# Nanobody swaps against a Streptomyces DUF4158 domain-containing protein

Target sequence: MARTPLDLDELVEHWTLLKDEQALVSGKRGATRLGLAVLLKFYTQYGRFPRNRAELPGEAVEFVARSVQVPASELWVRWSAGRRRCTGRGR

Starting nanobody, numbered sequentially along the chain: QVQLQESGGGLVQPGGSLRLSCIASGRTDEIDLMGWFRQVPGKERTFVSGIIVDNDTTYYVNSVKGRFTISRDRAKNTVYLQMNSLKPEDTAVYYCAAFDVEGFIWYWGQGTQVTVSS

Structure prediction before any mutation:
Amino acid sequence: MARTPLDLDELVEHWTLLKDEQALVSGKRGATRLGLAVLLKFYTQYGRFPRNRAELPGEAVEFVARSVQVPASELWVRWSAGRRRCTGRGR
Amino acid sequence: QVQLQESGGGLVQPGGSLRLSCIASGRTDEIDLMGWFRQVPGKERTFVSGIIVDNDTTYYVNSVKGRFTISRDRAKNTVYLQMNSLKPEDTAVYYCAAFDVEGFIWYWGQGTQVTVSS
């Protein structure tokens, strides 16, 4: 991967959770907490939600992960593994 | 594996109102966000409105703020879009959507046509 990381000024300006956004995710845990936080910051910047993972810069996810104190790996594992509840057994 | 079923579309005059409904079934316990997108022929599907399942916080694209209201009935697993002060530019197929954050999976309904015309 040869991509230049996002500038710190861009991360601080666009990917810092605001007070009300922190409140929205404060009752969540783990991957859901991080994922929701990332979605909210994406919405704040673009006025819509992302349609696919390619729209989310990895550096931004890592930056948000630190502010909500959830390791980014918890989300990466989920997103890499995919959803395999295909047997029809539920739960 | 979430199934979404829309209803409530139709033909209205400018300034009129419509209420769209979307019933969710299946494994809805994994859904974190529900909402509405719309699509004009020849263009990509675009976001209209969303609601966070846990706390009912709402989001809107700027062009519909003040005119559209998203809400839901938790007991019926149903999300609504009340569309007021409709304009010709609101004409589109409206799709119900549901999002599983952990899986990064969007689920879609079949779409319902909304036409705003004199």

All structures are modelled, and every effect on binding is predicted from those models rather than measured.

## p.Asn55Thr and p.Glu102Ala

What happens with threonine at binder position 55 in CDR2 and alanine at 102 in CDR3?

Prediction: The pair is predicted to strengthen binding, and both swaps carry forward.

Thr55 rests against target Leu24, which asparagine only grazes. Ala102 gives up glutamate's salt bridge to target Arg78, but stays against target Ala31 and gains a backbone hydrogen bond to Trp79. Binder Val101 loses contact with target Leu36. A closer fit may outweigh the lost charge pair, though neither swap is tested alone.

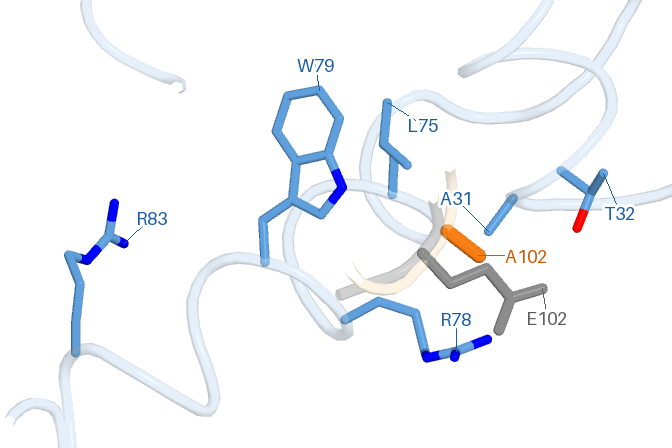
The p.Glu102Ala swap near target Ala31, Arg78 and Trp79, with the old side chain gray, the new one orange and target residues blue. Throughout, dashed lines are the polar contacts of just the one model drawn; the description keeps to bonds found in a majority of the models.

## p.Leu33Val, p.Thr57Arg and p.Gly103Tyr

How does a smaller side chain in CDR1 combine with larger ones in CDR2 and CDR3?

Prediction: This mutant is predicted to boost binding and becomes the best design so far.

Val33 keeps leucine's contact with target Phe49. Arg57 still lies against target Leu24 and adds a salt bridge to Asp20. Where glycine offers little, Tyr103 packs against target Arg78 and makes a backbone hydrogen bond to Arg53.

Elsewhere, target Arg51 trades a backbone hydrogen bond with binder Arg45 for a salt bridge with binder Glu44. Binder Val101 gains target Thr32 and Leu36 but loses its backbone bond to Trp79. The new charge pairs and packing may share the credit.

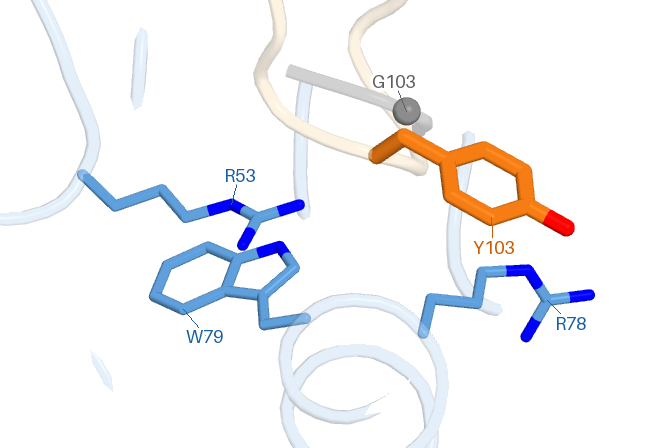
The p.Gly103Tyr swap with target Arg53, Arg78 and Trp79.

## p.Thr55Asp, p.Tyr59Ser and p.Tyr103Ser

What follows when two binder tyrosines become serines and CDR2 gains an acid?

Prediction: These swaps are predicted to weaken binding greatly, and none is kept.

In CDR2, Tyr59 covers target Leu40, Tyr43 and Phe49. Serine retains only Phe49, adding a hydrogen bond to the target's Gly47 backbone. Ser103 hydrogen-bonds to target Arg78 instead of packing against it and loses the backbone bond to Arg53, while Asp55 stays on target Leu24.

The binder shifts, losing its salt bridge to target Asp20 and its backbone bond to Tyr43. The new polar contacts seem a poor exchange for two aromatic rings.

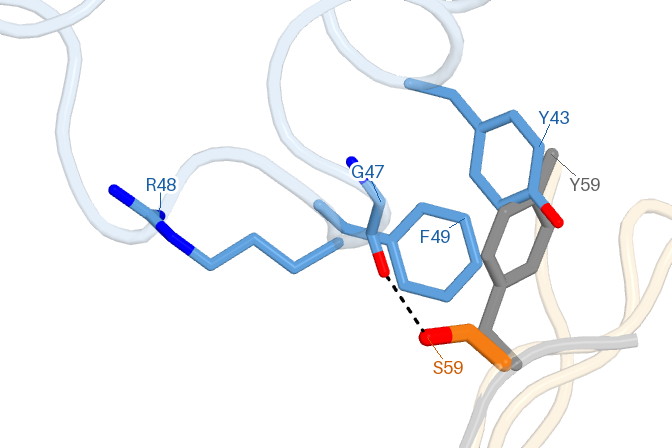
The p.Tyr59Ser swap with target Tyr43, Gly47 and Phe49, the old binder laid onto the new pose.

## p.Arg27Gly and p.Tyr103Trp

What comes of removing a CDR1 charge and enlarging a CDR3 ring?

Prediction: Binding is predicted to stay about the same, so the best design so far stands.

Gly27 removes a positive charge near target Arg91 and makes no lasting contact. Trp103 preserves tyrosine's interactions and also reaches target Arg83, Arg84 and Arg85, while binder Ala102 loses its backbone bond to target Trp79. Touching more of the target brings no evident benefit here.

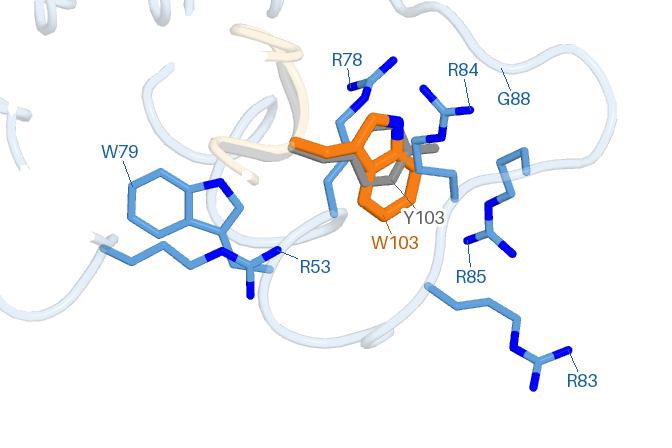
The p.Tyr103Trp swap with target Arg53, Arg78, Arg83, Arg84 and Arg85.

## p.Asp32Asn and p.Phe104Gln

How do amide side chains fare at binder positions 32 and 104?

Prediction: Together they are predicted to diminish binding and are set aside.

Phe104 in CDR3 nestles among target Gly35, Val38, Leu39, Pro50, Arg53, Leu56 and Trp79. Glutamine exchanges all of these for target Leu75. Binder Ala102 also loses its bond to target Trp79, and binder Trp106 its packing against target Arg51. Position 32 in CDR1 only brushes target Thr32 either way, so the likelier cause is a polar group replacing a ring in a largely hydrophobic pocket.

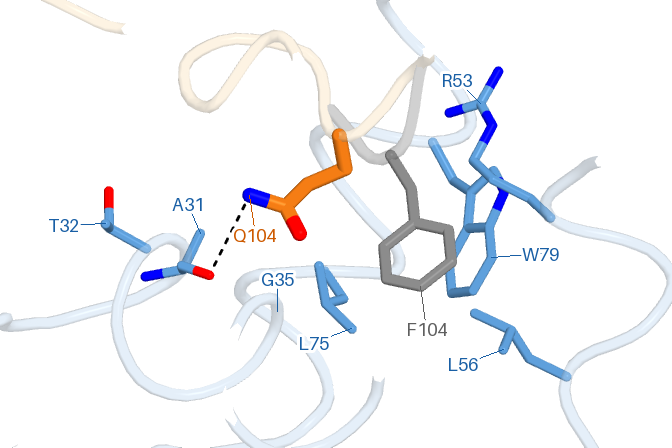
The p.Phe104Gln swap with target Arg53, Leu56, Leu75 and Trp79.

## p.Arg27Lys and p.Phe104Leu

What if binder position 104 takes leucine, with lysine at 27?

Prediction: The mutant is predicted to weaken binding, and neither swap stays.

Lys27 has no steady partner. Leu104 reaches target Arg53, Leu56 and Leu75 but misses much of phenylalanine's pocket, including Leu39 and Trp79. Binder Val33 picks up target Leu39, while binder Ala102 again loses its backbone bond. Hydrophobic character alone seems insufficient, and the ring's size and flat shape probably matter.

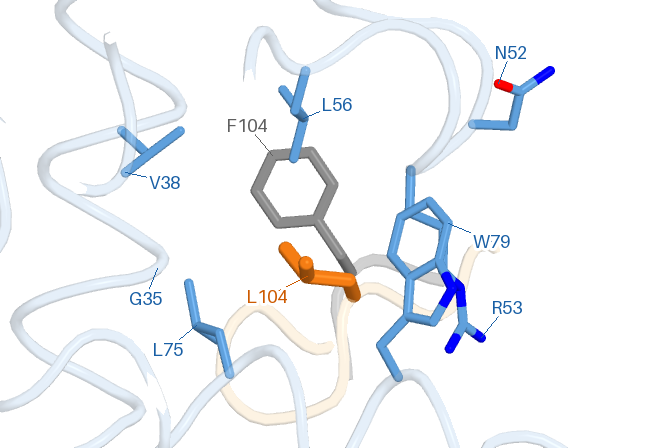
The p.Phe104Leu swap with target Arg53, Leu56, Leu75 and Trp79.

## p.Gly50Arg and p.Ala102Met

How does the binder respond when two small residues become long ones?

Prediction: The combination is predicted to diminish binding sharply and is dropped.

Beforehand, Gly50 in CDR2 just grazes target Phe49, and Ala102 sits against target Ala31 while bonding to Trp79. The mutant cannot be placed reliably on the target, so its contacts are unknown. Crowding is plausible, perhaps especially at binder position 50, since 102 accommodates glutamate in the starting design.

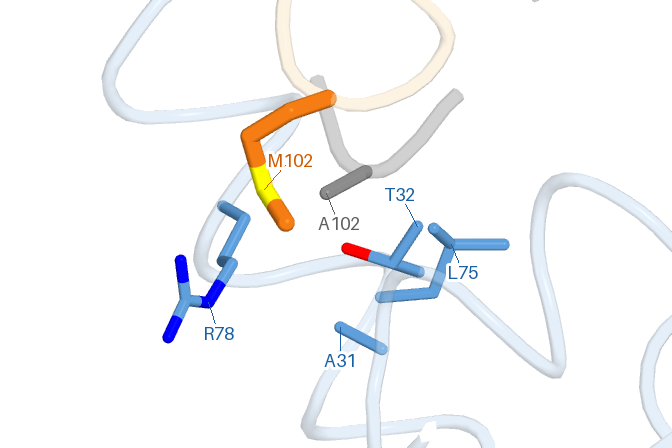
The p.Ala102Met swap with target Ala31, Thr32, Leu75 and Arg78.

## p.Asp32Lys, p.Tyr59Trp and p.Ile105Pro

What do a charge reversal, a larger ring and a CDR3 proline do together?

Prediction: They are predicted to weaken binding severely, and all are discarded.

Binder Asp32 and Ile105 only skim target Thr32 and Arg53, respectively, whereas Tyr59 is well seated on target Leu40, Tyr43 and Phe49. No dependable arrangement emerges for the mutant. Tryptophan might overfill that patch, proline might bend the loop, or lysine might repel the arginine-rich target, but these causes cannot be separated.

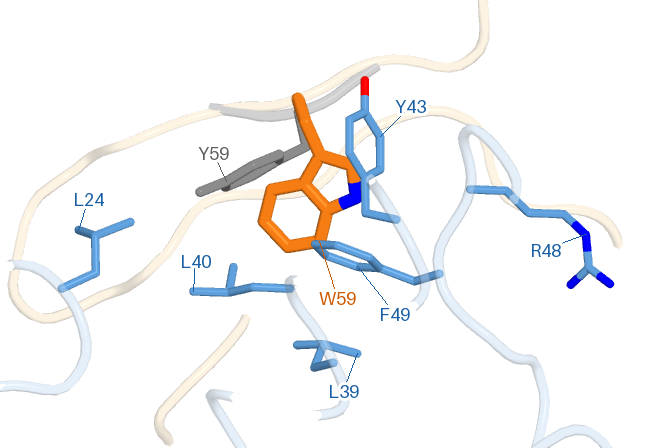
The p.Tyr59Trp swap with target Leu40, Tyr43 and Phe49, the mutant laid onto the earlier design's pose.

## p.Tyr59Gln and p.Phe104Leu

What results when glutamine and leucine replace two binder aromatics?

Prediction: This pairing is predicted to diminish binding greatly and is not retained.

Gln59 holds target Tyr43 and Phe49 but loses Leu40. Leu104 keeps only Arg53, Leu56 and Trp79 of the target pocket, and binder Ala102 loses its backbone bond. Binder Val33 and Trp106 gain packing against target Leu39 and Pro50, respectively. The drop exceeds that of the earlier Leu104 mutant, suggesting that Tyr59 makes its own contribution.

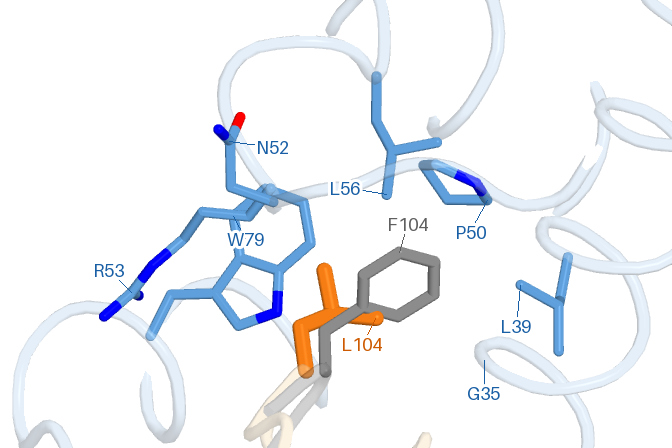
The p.Phe104Leu swap with target Leu39, Pro50, Arg53, Leu56 and Trp79.

## p.Arg57Met and p.Val101Tyr

What is the effect of an uncharged residue at binder position 57 and a ring at 101?

Prediction: The swaps are predicted to leave binding essentially unchanged and are not adopted.

Met57 keeps target Leu24 but cannot form the salt bridge to Asp20. Tyr101 meets target Thr32, Gly35 and Leu36 just as valine does, while binder Val33 loses target Phe49. Either both positions are tolerant or their effects cancel.

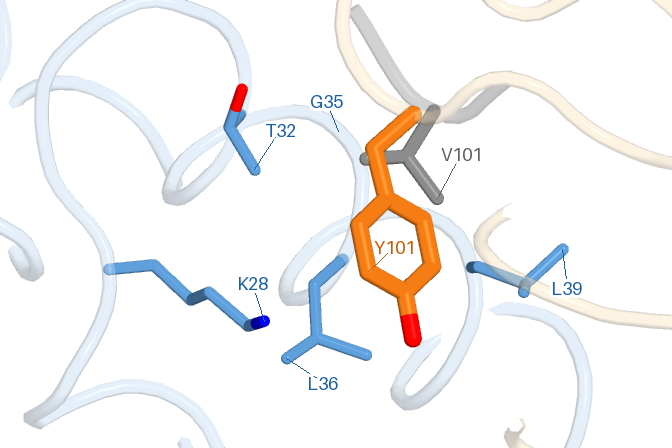
The p.Val101Tyr swap with target Thr32, Gly35 and Leu36.

## p.Gly50Tyr and p.Ile105Thr

How do tyrosine at binder position 50 and threonine at 105 fare?

Prediction: Binding is predicted to weaken drastically, so neither carries forward.

The original Gly50 and Ile105 lie at the margins of target Phe49 and Arg53, respectively. The mutant's placement is too uncertain to read contacts from. Both bulky replacements for Gly50 share this outcome, hinting at little room there, although each comes with another swap.

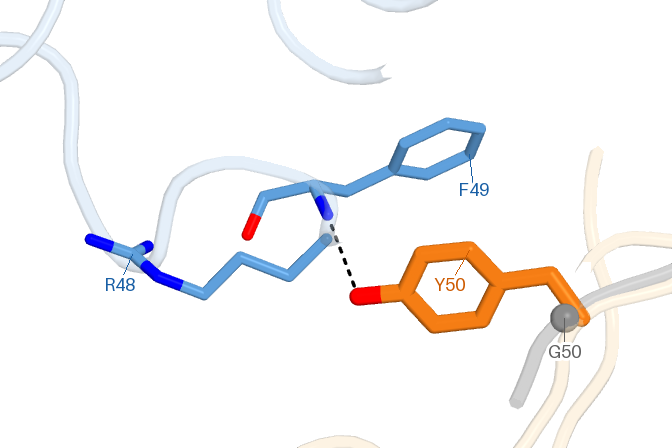
The p.Gly50Tyr swap with target Arg48 and Phe49.

## p.Phe99Ile and p.Trp106Ile

What happens when two CDR3 aromatics become isoleucines?

Prediction: The swaps are predicted to strengthen binding, making this mutant the best design so far.

Ile99 gives up phenylalanine's contact with target Leu39. Ile106 stays on target Arg51 but lacks tryptophan's contact with Phe49 and hydrogen bond to the Pro50 backbone. Meanwhile, binder Val33 gains target Leu39, binder Ile52 gains target Leu36, and binder Phe104 loses target Val38.

The swapped residues' own contacts do not explain the gain. Smaller side chains may let their neighbours settle closer.

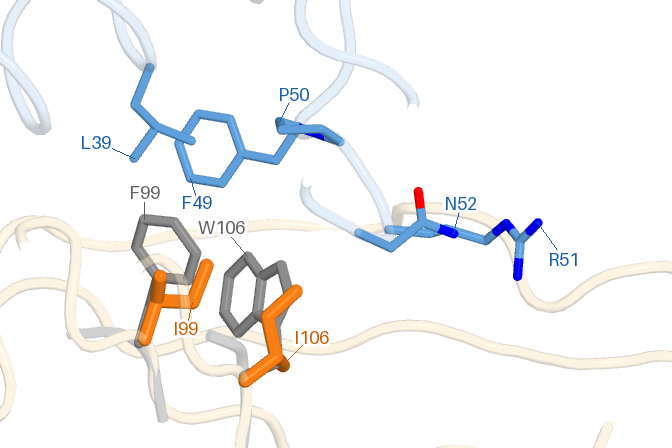
The p.Trp106Ile and p.Phe99Ile swaps with target Leu39, Phe49, Pro50 and Arg51.

## p.Ile52Val and p.Ile106Leu

Does the exact aliphatic shape matter at binder positions 52 and 106?

Prediction: Little change in binding is predicted, and both isoleucines remain.

Val52 in CDR2 still meets target Leu36, and Leu106 still lies against target Arg51. Both sites appear to accept similar nonpolar side chains.

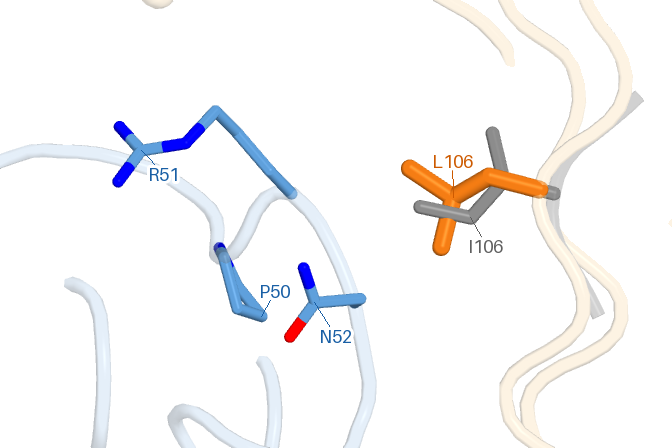
The p.Ile106Leu swap with target Pro50, Arg51 and Asn52.

## p.Thr55Val and p.Ile105Glu

What comes of removing a CDR2 hydroxyl and adding a CDR3 acid?

Prediction: Binding is predicted to hold roughly level, and the best design so far is unchanged.

Val55 rests on target Leu24 as threonine does, suggesting that the hydroxyl is dispensable. Binder position 105 remains peripheral, grazing target Arg83 instead of Arg84 without forming a salt bridge. Binder Phe104 regains target Val38.

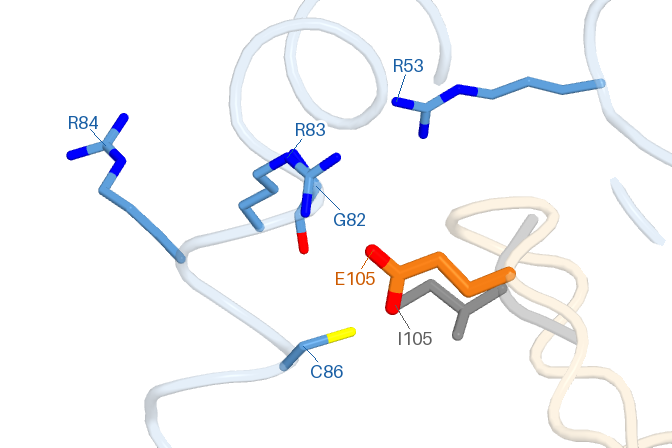
The p.Ile105Glu swap with target Arg53, Arg83 and Arg84.

## p.Ile52Leu and p.Ile106Glu

How does leucine at binder position 52 combine with glutamate at 106?

Prediction: This mutant is predicted to diminish binding and is left behind.

Leu52 moves from target Leu36 to Leu24 and Leu40. Glu106 loses isoleucine's packing against target Arg51 and only skirts Pro50, Arg51 and Asn52, forming no salt bridge despite its opposite charge. Nonpolar contact may suit this arginine better, though the rearrangement at binder position 52 could also contribute.

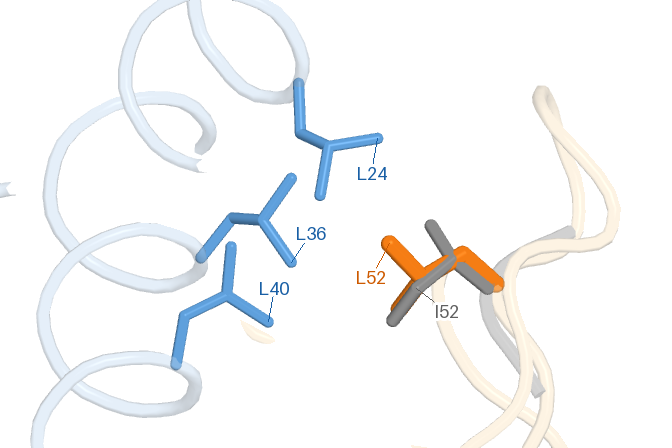
The p.Ile52Leu swap with target Leu24, Leu36 and Leu40.

## p.Tyr103Trp and p.Phe104Arg

What do tryptophan and arginine do side by side in CDR3?

Prediction: They are predicted to weaken binding greatly, and neither is kept.

Before the swaps, Tyr103 leans on target Arg78, and Phe104 sits among target Leu39, Pro50, Asn52, Arg53, Leu56 and Trp79. Afterwards, no reliable complex emerges. Because Trp103 is tolerated in an earlier mutant, suspicion falls on Arg104, which would bring positive charge into a largely hydrophobic pocket beside target Arg53.

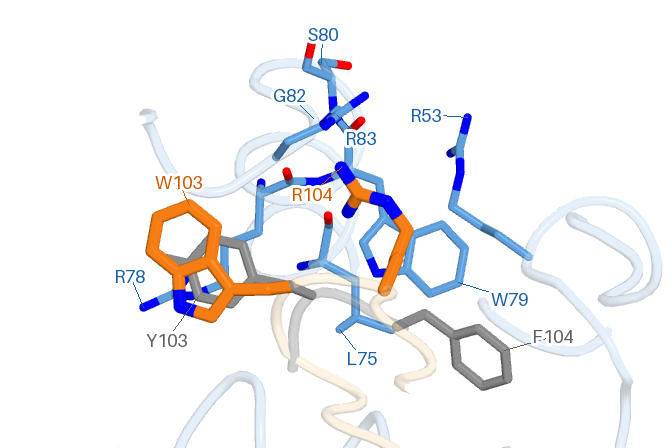
The p.Phe104Arg and p.Tyr103Trp swaps with target Arg53, Leu75, Arg78 and Trp79, the mutant laid onto the earlier design's pose.

## The resulting design

The best design overall carries p.Leu33Val, p.Asn55Thr, p.Thr57Arg, p.Phe99Ile, p.Glu102Ala, p.Gly103Tyr and p.Trp106Ile. Together they are predicted to boost binding greatly over the start, and the interface is modelled with confidence.

Final sequence: QVQLQESGGGLVQPGGSLRLSCIASGRTDEIDVMGWFRQVPGKERTFVSGIIVDTDRTYYVNSVKGRFTISRDRAKNTVYLQMNSLKPEDTAVYYCAAIDVAYFIIYWGQGTQVTVSS

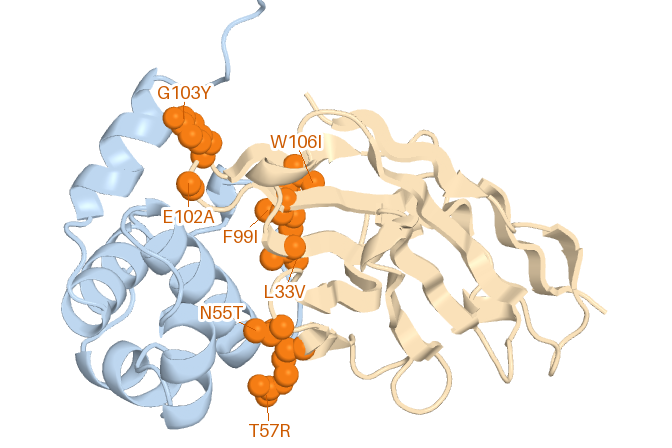
The whole final complex, with the target pale blue, the binder pale orange and side chains that differ from the start as orange spheres.

## What this target wants from a binder

The predictions favor two aromatic anchors: binder Phe104 in the pocket lined by target Leu39, Pro50, Leu56 and Trp79, and binder Tyr59 across target Leu40, Tyr43 and Phe49. Tyrosine or tryptophan at binder position 103 adds packing against target Arg78.

Around these, they favor compact binder side chains: Val33 against target Leu39 and Phe49, isoleucine or valine at 52 against target Leu36, threonine or valine at 55 against target Leu24, and isoleucine or leucine at 106 against target Arg51, accompanied by binder Ile99. Binder Ala102 fits beside target Ala31 with its backbone bonded to Trp79. Binder Glu44, Asp54 and Arg57 form salt bridges with target Arg51, Lys28 and Asp20, respectively, though the last may be replaceable.

The predictions argue against bulk at binder position 50, replacing Tyr59 or Phe104, and an acid at 106. Because every mutant combines swaps, these single-position preferences remain inferences.